# Nanobody design review: a Pseudoalteromonas DUF6968 domain-containing protein

The nanobody covers a mixed surface on its target, a DUF6968 domain-containing protein from Pseudoalteromonas. The patch takes in the N-terminal segment, a loop leading to an acidic strand residue, a second strand with accessible backbone, and a partly hydrophobic helical face. All structures and binding effects described here come from computation rather than measurement.

Target sequence: MNELAPISNIFSTLIASREFELFNCTGTEKVTVEIGTPVNDVETVSGYDWRCPIKIIIGSKIINDRACGVDSFQALSIAMNQLIKLRLETIAQEKEATIRLYSEEYDFEL

Starting nanobody: EVQLVESGGGLVQAGGSLRLSCVASGITYKPDYMAWYRQPPGNERDWVATIHFDKTAYADSVKGRFTVSRDNAKNTLYLQMNSLEPEDTATYYCWDRYLGIWGQGTLVTVSS

This is the structural model for those sequences.
Amino acid sequence: MNELAPISNIFSTLIASREFELFNCTGTEKVTVEIGTPVNDVETVSGYDWRCPIKIIIGSKIINDRACGVDSFQALSIAMNQLIKLRLETIAQEKEATIRLYSEEYDFEL
Amino acid sequence: EVQLVESGGGLVQAGGSLRLSCVASGITYKPDYMAWYRQPPGNERDWVATIHFDKTAYADSVKGRFTVSRDNAKNTLYLQMNSLEPEDTATYYCWDRYLGIWGQGTLVTVSS
């Protein structure tokens, strides 16, 4: 039995957006995160799971990613509560930056 | 905070057995969809086995020799590897499908 099909990162219809700032000694850079409608196209051994696509936009760079779940609710919840945090923290660490929301330091632990 | 940590790799003679473990921490969901991959020296990362709830699937090269299982009480994924062959030499990675995250890997070396 072969490996299952790769999981798509293709963005769907936009449902939510939030603009963050990355702040470091060189200044401030805008980062936009978009959440798309969950899509039921993640092949499994016994059917299909859901993915919730996200898009992270930093200047001219676009990063497409996704969370998965057994239903659309779980996929959306994991995207909102874990995936975005994980990806933004990685980007901020690479840029030696802190994450700000509305010009104030943002902590995902709210 | 969110991480997968593999353990149990090492040096083993052909025909031997090893059990790998992967502990998931920092996730807010039950890790019901996980997999093992392996990367042989100088090669690409290959799929080995998948577990989704109580369903399992295996690569043809390991079918009948490897068994994936999960201990929900310990939030731990296992890979029981029997009848090991030199071709099984690789770094073995645990993968969580829901967040698309990887562990750092555990090296398995099978000597002839």
């Amino acid at each position: 039995m072969n490996e299952l099909a790769p999981i798509s990162n293709i963005f769907s219809t936009l449902i939510a957006s939030r603009e963050f700032e990355l702040f470091n000694c060189t200044g401030t850079e805008k980062v936009t995160v978009e959440i798309g409608t969950p899509v039921n196209d993640v092949e499994t051994v016994s059917g299909y799971d859901w993915r919730c696509p996200i898009k992270i936009i930093i200047g001219s760079k676009i990063i497409n990613d996704r969370a998965c779940g057994v239903d659309s609710f779980q996929a959306l919840s994991i995207a909102m509560n874990q995936l975005i945090k994980l990806r933004l923290e990685t980007i901020a660490q690479e840029k030696e930056a802190t994450i700000r929301l509305y010009s104030e330091e943002y902590d995902f632990e709210l | 905070e969110v991480q997968l940590v593999e353990s149990g790799g090492g040096l083993v003679q052909a025909g031997g057995s090893l059990r790998l473990s992967c502990v998931a921490s920092g996730i807010t969901y039950k890790p019901d969809y996980m997999a093992w991959y392996r990367q042989p020296p100088g090669n690409e990362r290959d799929w080995v086995a998948t577990i989704h709830f109580d369903k399992t699937a295996y690569a043809d090269s390991v079918k009948g020799r490897f068994t994936v299982s999960r201990d929900n009480a310990k939030n731990t994924l296992y890979l029981q590897m029997n009848s090991l062959e030199p071709e099984d030499t690789a770094t073995y990675y645990c993968w969580d499908r829901y967040l698309g995250i990887w562990g750092q890997g555990t090296l398995v070396t099978v000597s002839s």

Numbering runs sequentially along each chain, not by an antibody scheme. Target residues are marked as such, and all others belong to the binder. Each candidate is built from, and compared with, the best design so far.

## CDR1 and CDR2, from the helical face to the loops

Candidate 1 changes G to D at position 26, Y to W at position 29 and F to Y at position 53. Originally, the G26 backbone hydrogen-bonds to target Q82, Y29 rests on target I78, and F53 covers target V70. Predicted affinity decreases sharply. No reliable binding pose emerges, so contacts cannot identify the cause.

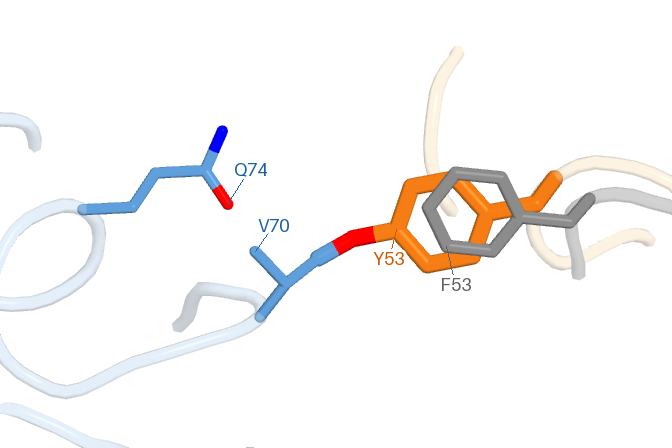
F to Y at position 53 near target V70 and Q74, with the old side chain gray, the new one orange and target residues blue. The close-ups each come from a single predicted structure, whose polar contacts are dashed; some don't hold up in repeat predictions, and the text doesn't count them.

Candidate 2 makes G to Y at position 26, K to S at position 55 and G to R at position 100. G26 bonds to target Q82, K55 lies against target V45 and S46, and G100 grazes target R66 and R87. The set is predicted to be very damaging. The binder's placement becomes uncertain; repulsion between R100 and the target arginines may contribute.

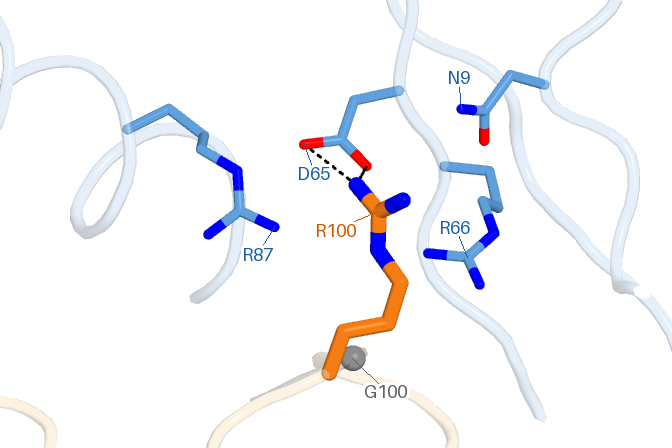
G to R at position 100, with target D65, R66 and R87.

Candidate 3 combines K to E at position 30, H to Y at position 52 and G to D at position 100. K30 has no stable partner, H52 touches target T44 and hydrogen-bonds to target D49, and G100 skims the target arginines. These mutations are predicted to be tolerated, without gain, and are not kept. Y52 preserves the bond and reaches target V45, D100 meets target R66, and Y98 gains contacts with target D49 and V70. Extra contacts alone evidently need not help.

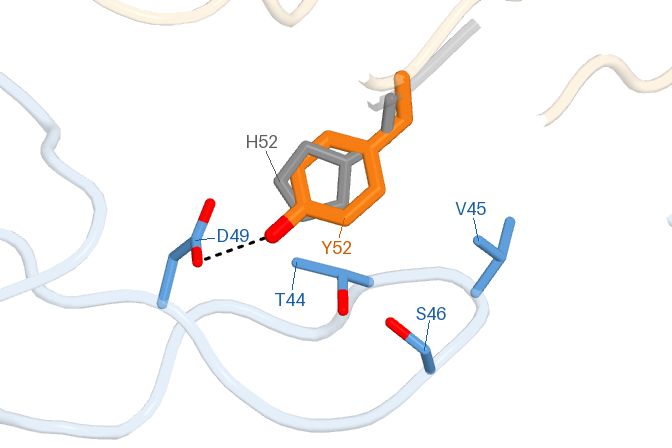
H to Y at position 52, with target T44, V45 and D49.

Candidate 4 carries I to M at position 27, Y to D at position 29 and R to K at position 97. I27 brushes target Q82 and Y29 contacts target I78, while R97 lies on target L4 and I7 and bonds to the target E43 backbone. The modelled interaction gets weaker. K97 keeps that bond and adds one to target R66 but loses target L4, and G26 releases target Q82. Placing charged D29 against hydrophobic target I78 may also be costly.

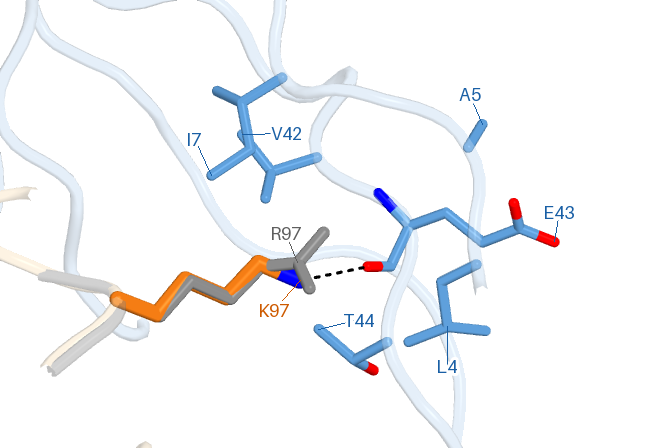
R to K at position 97, with target L4, I7 and E43.

Candidate 5 pairs K to P at position 30, a site without steady contacts, with H to Y at position 52 and G to D at position 100. H52 engages target T44 and D49, and G100 borders target R66 and R87. Predicted affinity is essentially unchanged, so the starting design stays. D100 forms a salt bridge with target R66 but sits near target D65. That like charge, and hydrogen bonds lost from G26 and Y37, may offset the bridge.

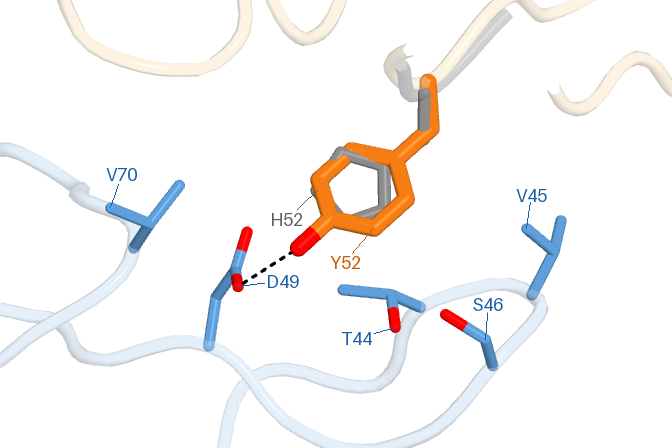
H to Y at position 52, with target T44, V45, D49 and V70.

## Aromatic and hydrophobic contacts across the CDRs

Candidate 6 introduces F to W at position 53, G to Y at position 100 and I to M at position 101. F53 sits on target V70, while G100 and I101 lightly touch the area around target R87. The modelled interaction gets much weaker. No dependable pose is found, possibly because the larger rings do not fit.

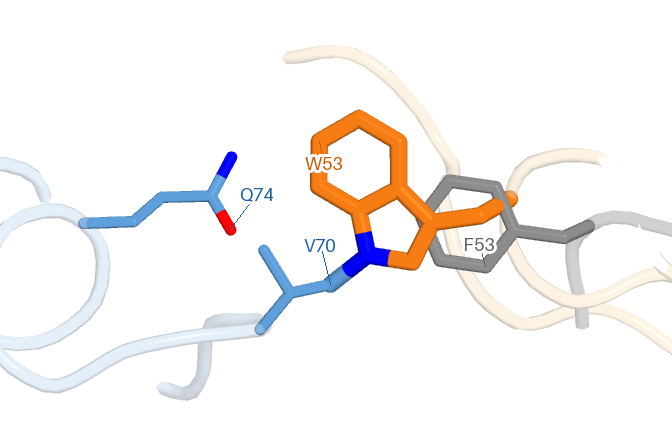
F to W at position 53, with target V70 and Q74.

Candidate 7 changes Y to G at position 33, R to L at position 97 and Y to N at position 98. Y33 contacts target L4 and T44, and R97 spans target L4, I7 and E43. Y98 pairs backbone to backbone with target C68 and also touches target G69 and I78. A large decrease in predicted affinity follows. The pose is unresolved, plausibly because so much packing surface disappears at once.

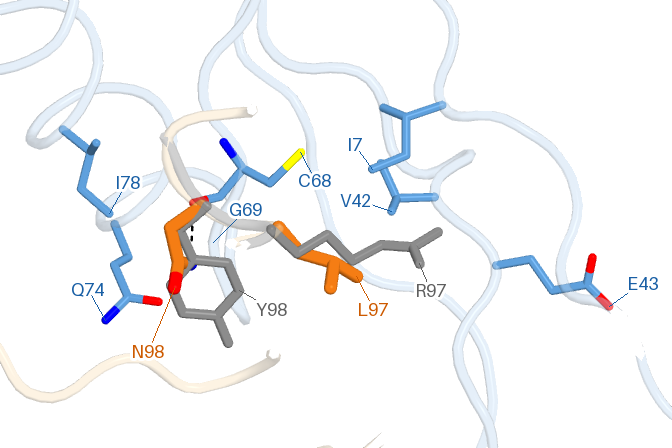
Y to N at position 98 and R to L at position 97, with target I7, E43, C68 and I78.

Candidate 8 has F to K at position 53, Y to Q at position 58 and I to L at position 101. F53 covers target V70, Y58 grazes target M1, and I101 brushes target L86 and R87. The combination is predicted to be damaging. K53 scarcely reaches target V70, and T28 loses a hydrogen bond to target Q82, although Y98 gains one to target D49. Lysine probably suits the valine less well than a nonpolar ring does.

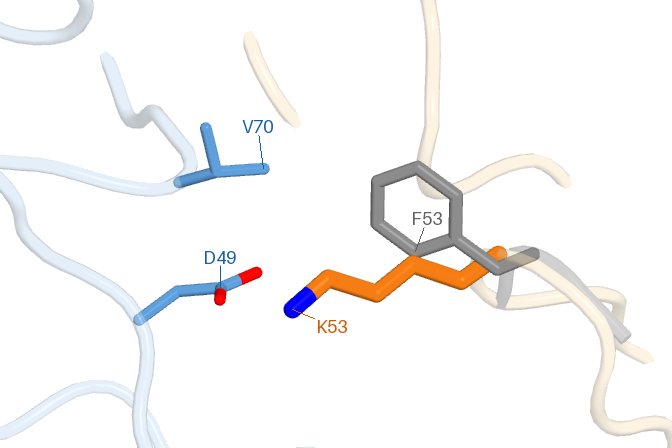
F to K at position 53, with target D49 and V70.

Candidate 9 makes T to N at position 28, Y to I at position 33 and H to L at position 52. T28 holds target Q82 through backbone and side chain, Y33 and H52 share target T44, and H52 bonds to target D49. Predicted affinity decreases steeply. There is no trustworthy pose, but leucine's side chain cannot replace histidine's hydrogen bond.

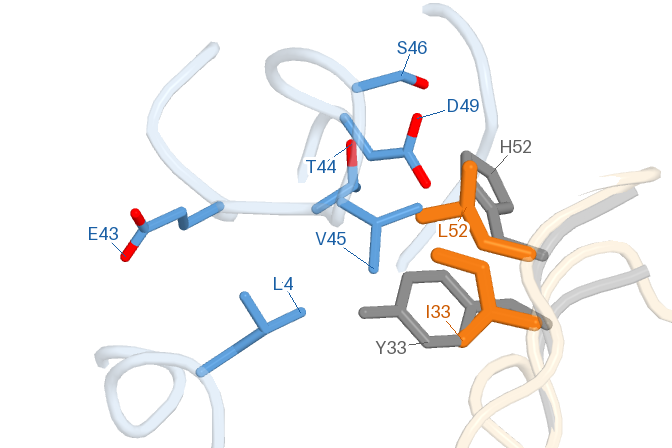
H to L at position 52 and Y to I at position 33, overlaid on the earlier pose beside target L4, T44 and D49.

Candidate 10 brings G to I at position 26, F to D at position 53 and L to I at position 99. G26 bonds to target Q82, F53 meets target V70, and L99 nestles against target I78, Q82 and L83. The predicted effect is severely damaging. No clear pose remains; an acid beside valine, or altered branching against the helix, could contribute.

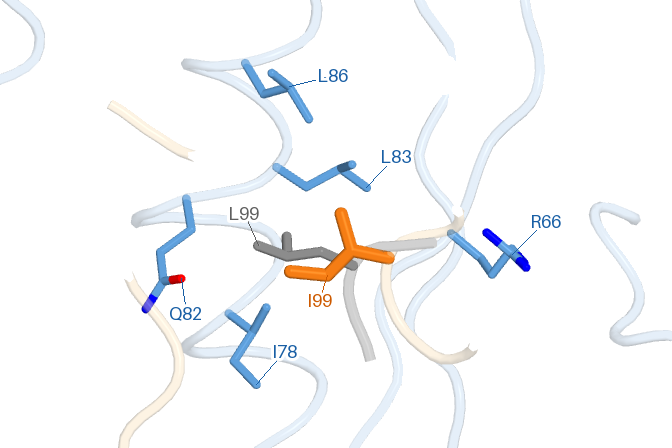
L to I at position 99, with target I78, Q82 and L83.

Candidate 11 combines G to A at position 26, Y to F at position 29 and Y to K at position 33. The original residues touch target Q82, target I78, and target L4 and T44, respectively. The modelled interaction becomes far weaker, with no settled pose. Position 26 may need glycine's backbone freedom, though it has not been changed alone.

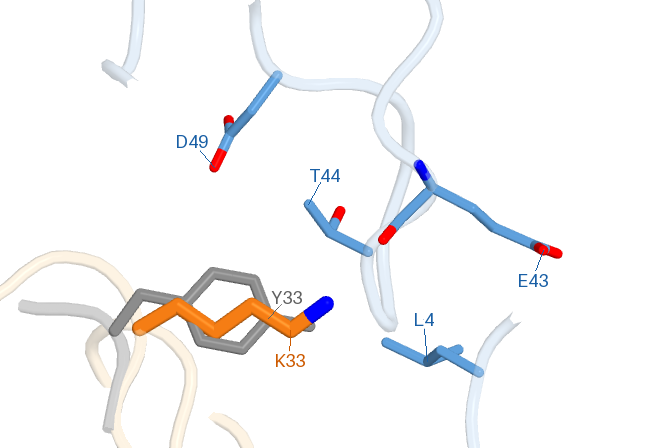
Y to K at position 33, overlaid on the earlier pose beside target L4, T44 and D49.

Candidate 12 changes Y to W at position 33, F to Y at position 53 and G to F at position 100. Y33 lies on target L4 and T44, F53 on target V70, and G100 near the target arginines. Predicted affinity decreases. Each replacement adds bulk, but with the pose uncertain, crowding is only a guess.

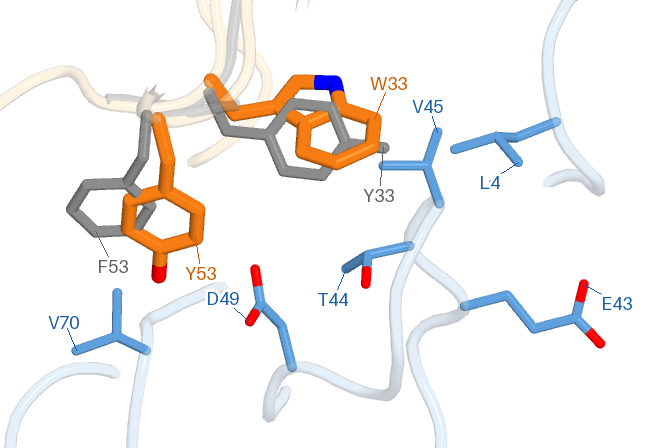
Y to W at position 33 and F to Y at position 53, with target L4, T44 and V70.

## Around target D49, R66 and R87

Candidate 13 carries H to Y at position 52, K to R at position 55 and G to E at position 100. H52 bonds to target D49, K55 leans on target V45 and S46, and G100 skims target R66 and R87. The mutations are predicted to be damaging. E100 makes a salt bridge with target R66, but the binder shifts, R55 largely leaves the loop, and hydrogen bonds from G26 to target Q82 and Y37 to target E3 disappear. These losses seem to outweigh the bridge.

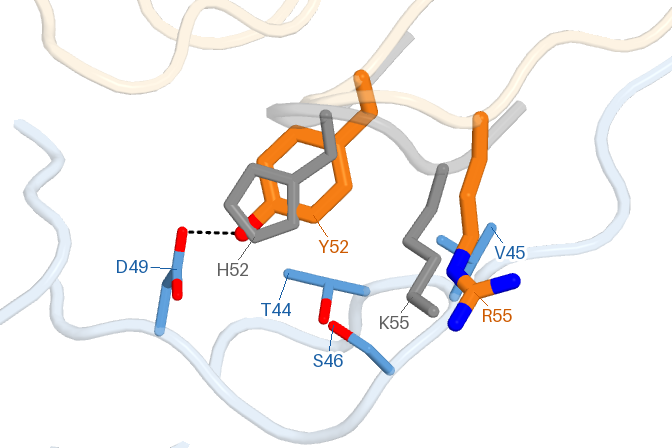
H to Y at position 52 and K to R at position 55, with target T44, V45, S46 and D49.

Candidate 14 makes T to H at position 28, R to S at position 97 and L to M at position 99. T28 and L99 meet the helical face around target Q82, while R97 reaches target L4, I7 and E43. The modelled interaction gets substantially weaker. Its geometry is unreliable, perhaps because both regions are disturbed together.

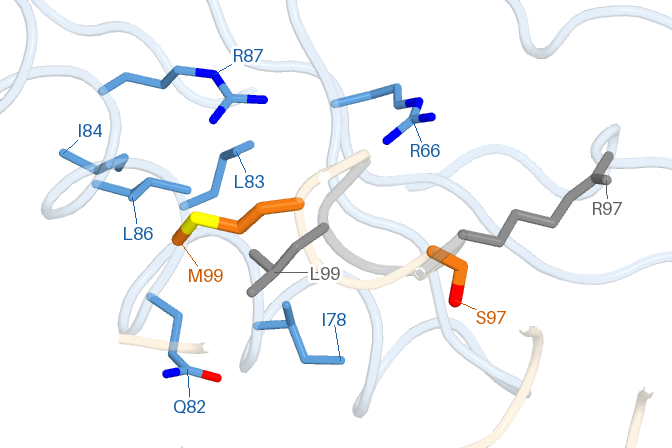
L to M at position 99 and R to S at position 97, overlaid on the earlier pose beside target R66, I78, Q82 and L83.

Candidate 15 introduces D to Y at position 32, Y to D at position 33 and H to K at position 52. D32 has no stable partner, Y33 touches target L4 and T44, and H52 engages target T44 and D49. Predicted affinity increases greatly, making this the best design so far, and all three mutations carry forward.

K52 forms a salt bridge with target D49, hydrogen-bonds to target T44 and S46, and lies along target V45, which T50 now also touches. A flexible cation plausibly suits this cluster of acid and hydroxyl groups. The gain comes although D33 sits near the like charge of target D49 and R97 loses its bond to target E43. Y32 makes no steady contact, but the lysine's share is not isolated.

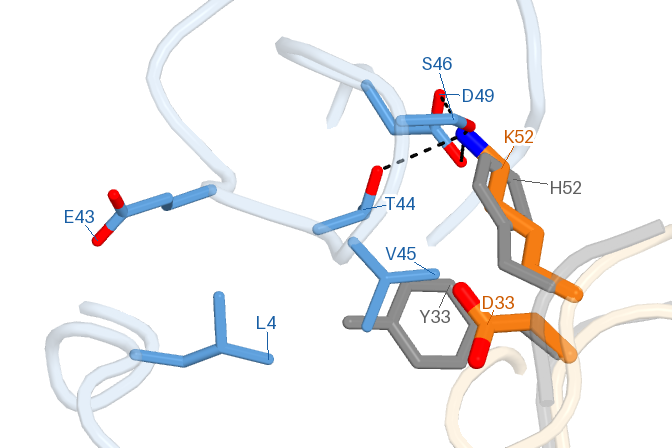
H to K at position 52 and Y to D at position 33, with target T44, V45, S46 and D49.

## The strand at target C68 and the neighbouring helix

Candidate 16 changes D to N at position 33, Y to R at position 98 and I to R at position 101. D33 is close to target D49, Y98 contacts target C68, G69 and I78, and I101 grazes target L86 and R87. The set is predicted to be highly damaging. No convincing pose forms; added positive charge near target R66 and R87 may overwhelm any relief from neutralizing D33.

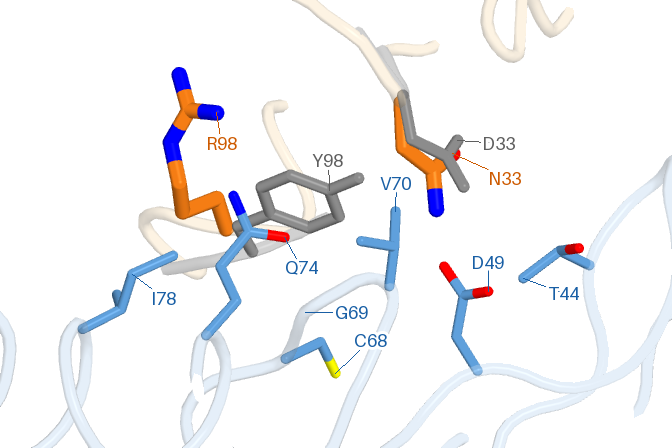
Y to R at position 98 and D to N at position 33, overlaid on the earlier pose beside target D49, C68 and I78.

Candidate 17 has I to F at position 27, Y to A at position 29 and A to Y at position 57. I27 and A57 only brush target Q82 and V45, respectively, while Y29 rests on target I78. Predicted affinity decreases sharply. A29 still touches target I78 and Y57 now packs against target V45, so the contacts explain little. Alanine's smaller covering surface is one possible cause.

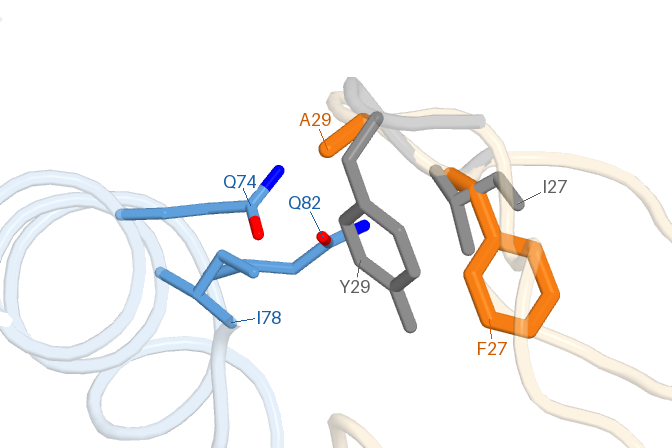
Y to A at position 29 and I to F at position 27, with target Q74, I78 and Q82.

Candidate 18 combines T to Q at position 28, Y to I at position 58 and Y to Q at position 98. T28 bonds to target Q82, Y58 has no steady partner, and Y98 spans target C68, G69 and I78. The modelled interaction gets stronger, and the mutations are kept.

Q28 and Q98 retain their backbone bonds to target Q82 and C68, though position 28 loses its side-chain bond and position 98 some packing. I58 grazes target M1, and W95 leaves target I7. Y32 now hydrogen-bonds to target D49 and the target G69 backbone, suggesting that the slimmer Q98 makes room for it.

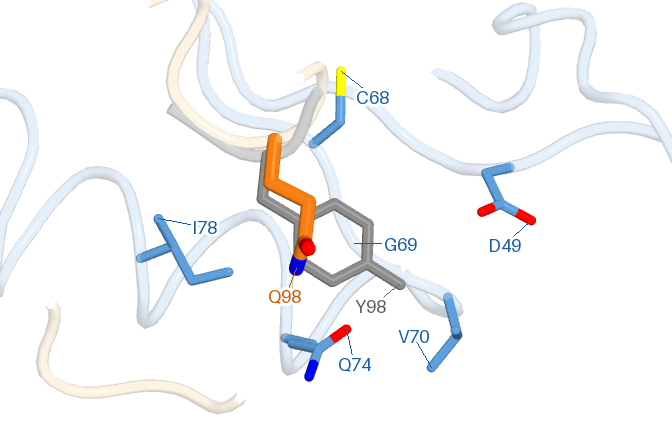
Y to Q at position 98, with target D49, C68, G69 and I78.

## The whole interface

Candidate 18 is the best design overall, with predicted affinity far above the start. It carries Q28, Y32, D33, K52, I58 and Q98.

Final sequence: EVQLVESGGGLVQAGGSLRLSCVASGIQYKPYDMAWYRQPPGNERDWVATIKFDKTAIADSVKGRFTVSRDNAKNTLYLQMNSLEPEDTATYYCWDRQLGIWGQGTLVTVSS

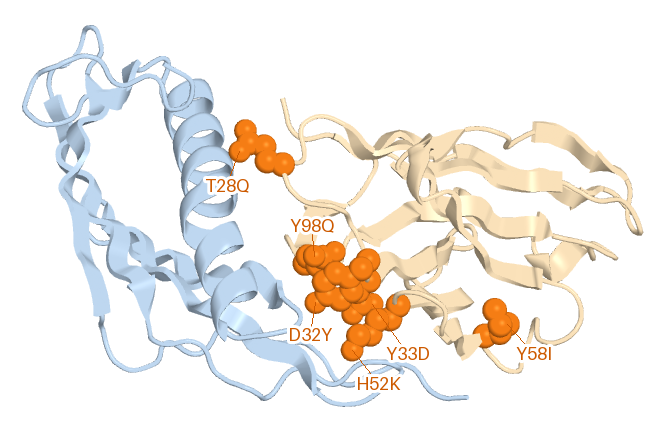
The final complex, with the target pale blue, the binder pale orange and side chains that differ from the start as orange spheres.

The predictions favor lysine at position 52, facing target D49, T44 and S46, in the company of Y32 and D33. They favor preserving backbone bonds from positions 26 and 28 to target Q82 and from position 98 to target C68. Glutamine serves at both 28 and 98, whereas candidates with asparagine at either fare poorly.

Nonpolar packing comes from Y29 and L99 on the helical face and F53 on target V70. R97 links target I7, E43 and R66, while framework Y37 and W47 hold the target's N-terminus.

The predictions argue against replacing G26, Y29, F53, R97 or L99, and against aromatic or positive residues at position 100, where aspartate is merely tolerated. Because every candidate changes several residues together, these preferences remain inferences about combinations.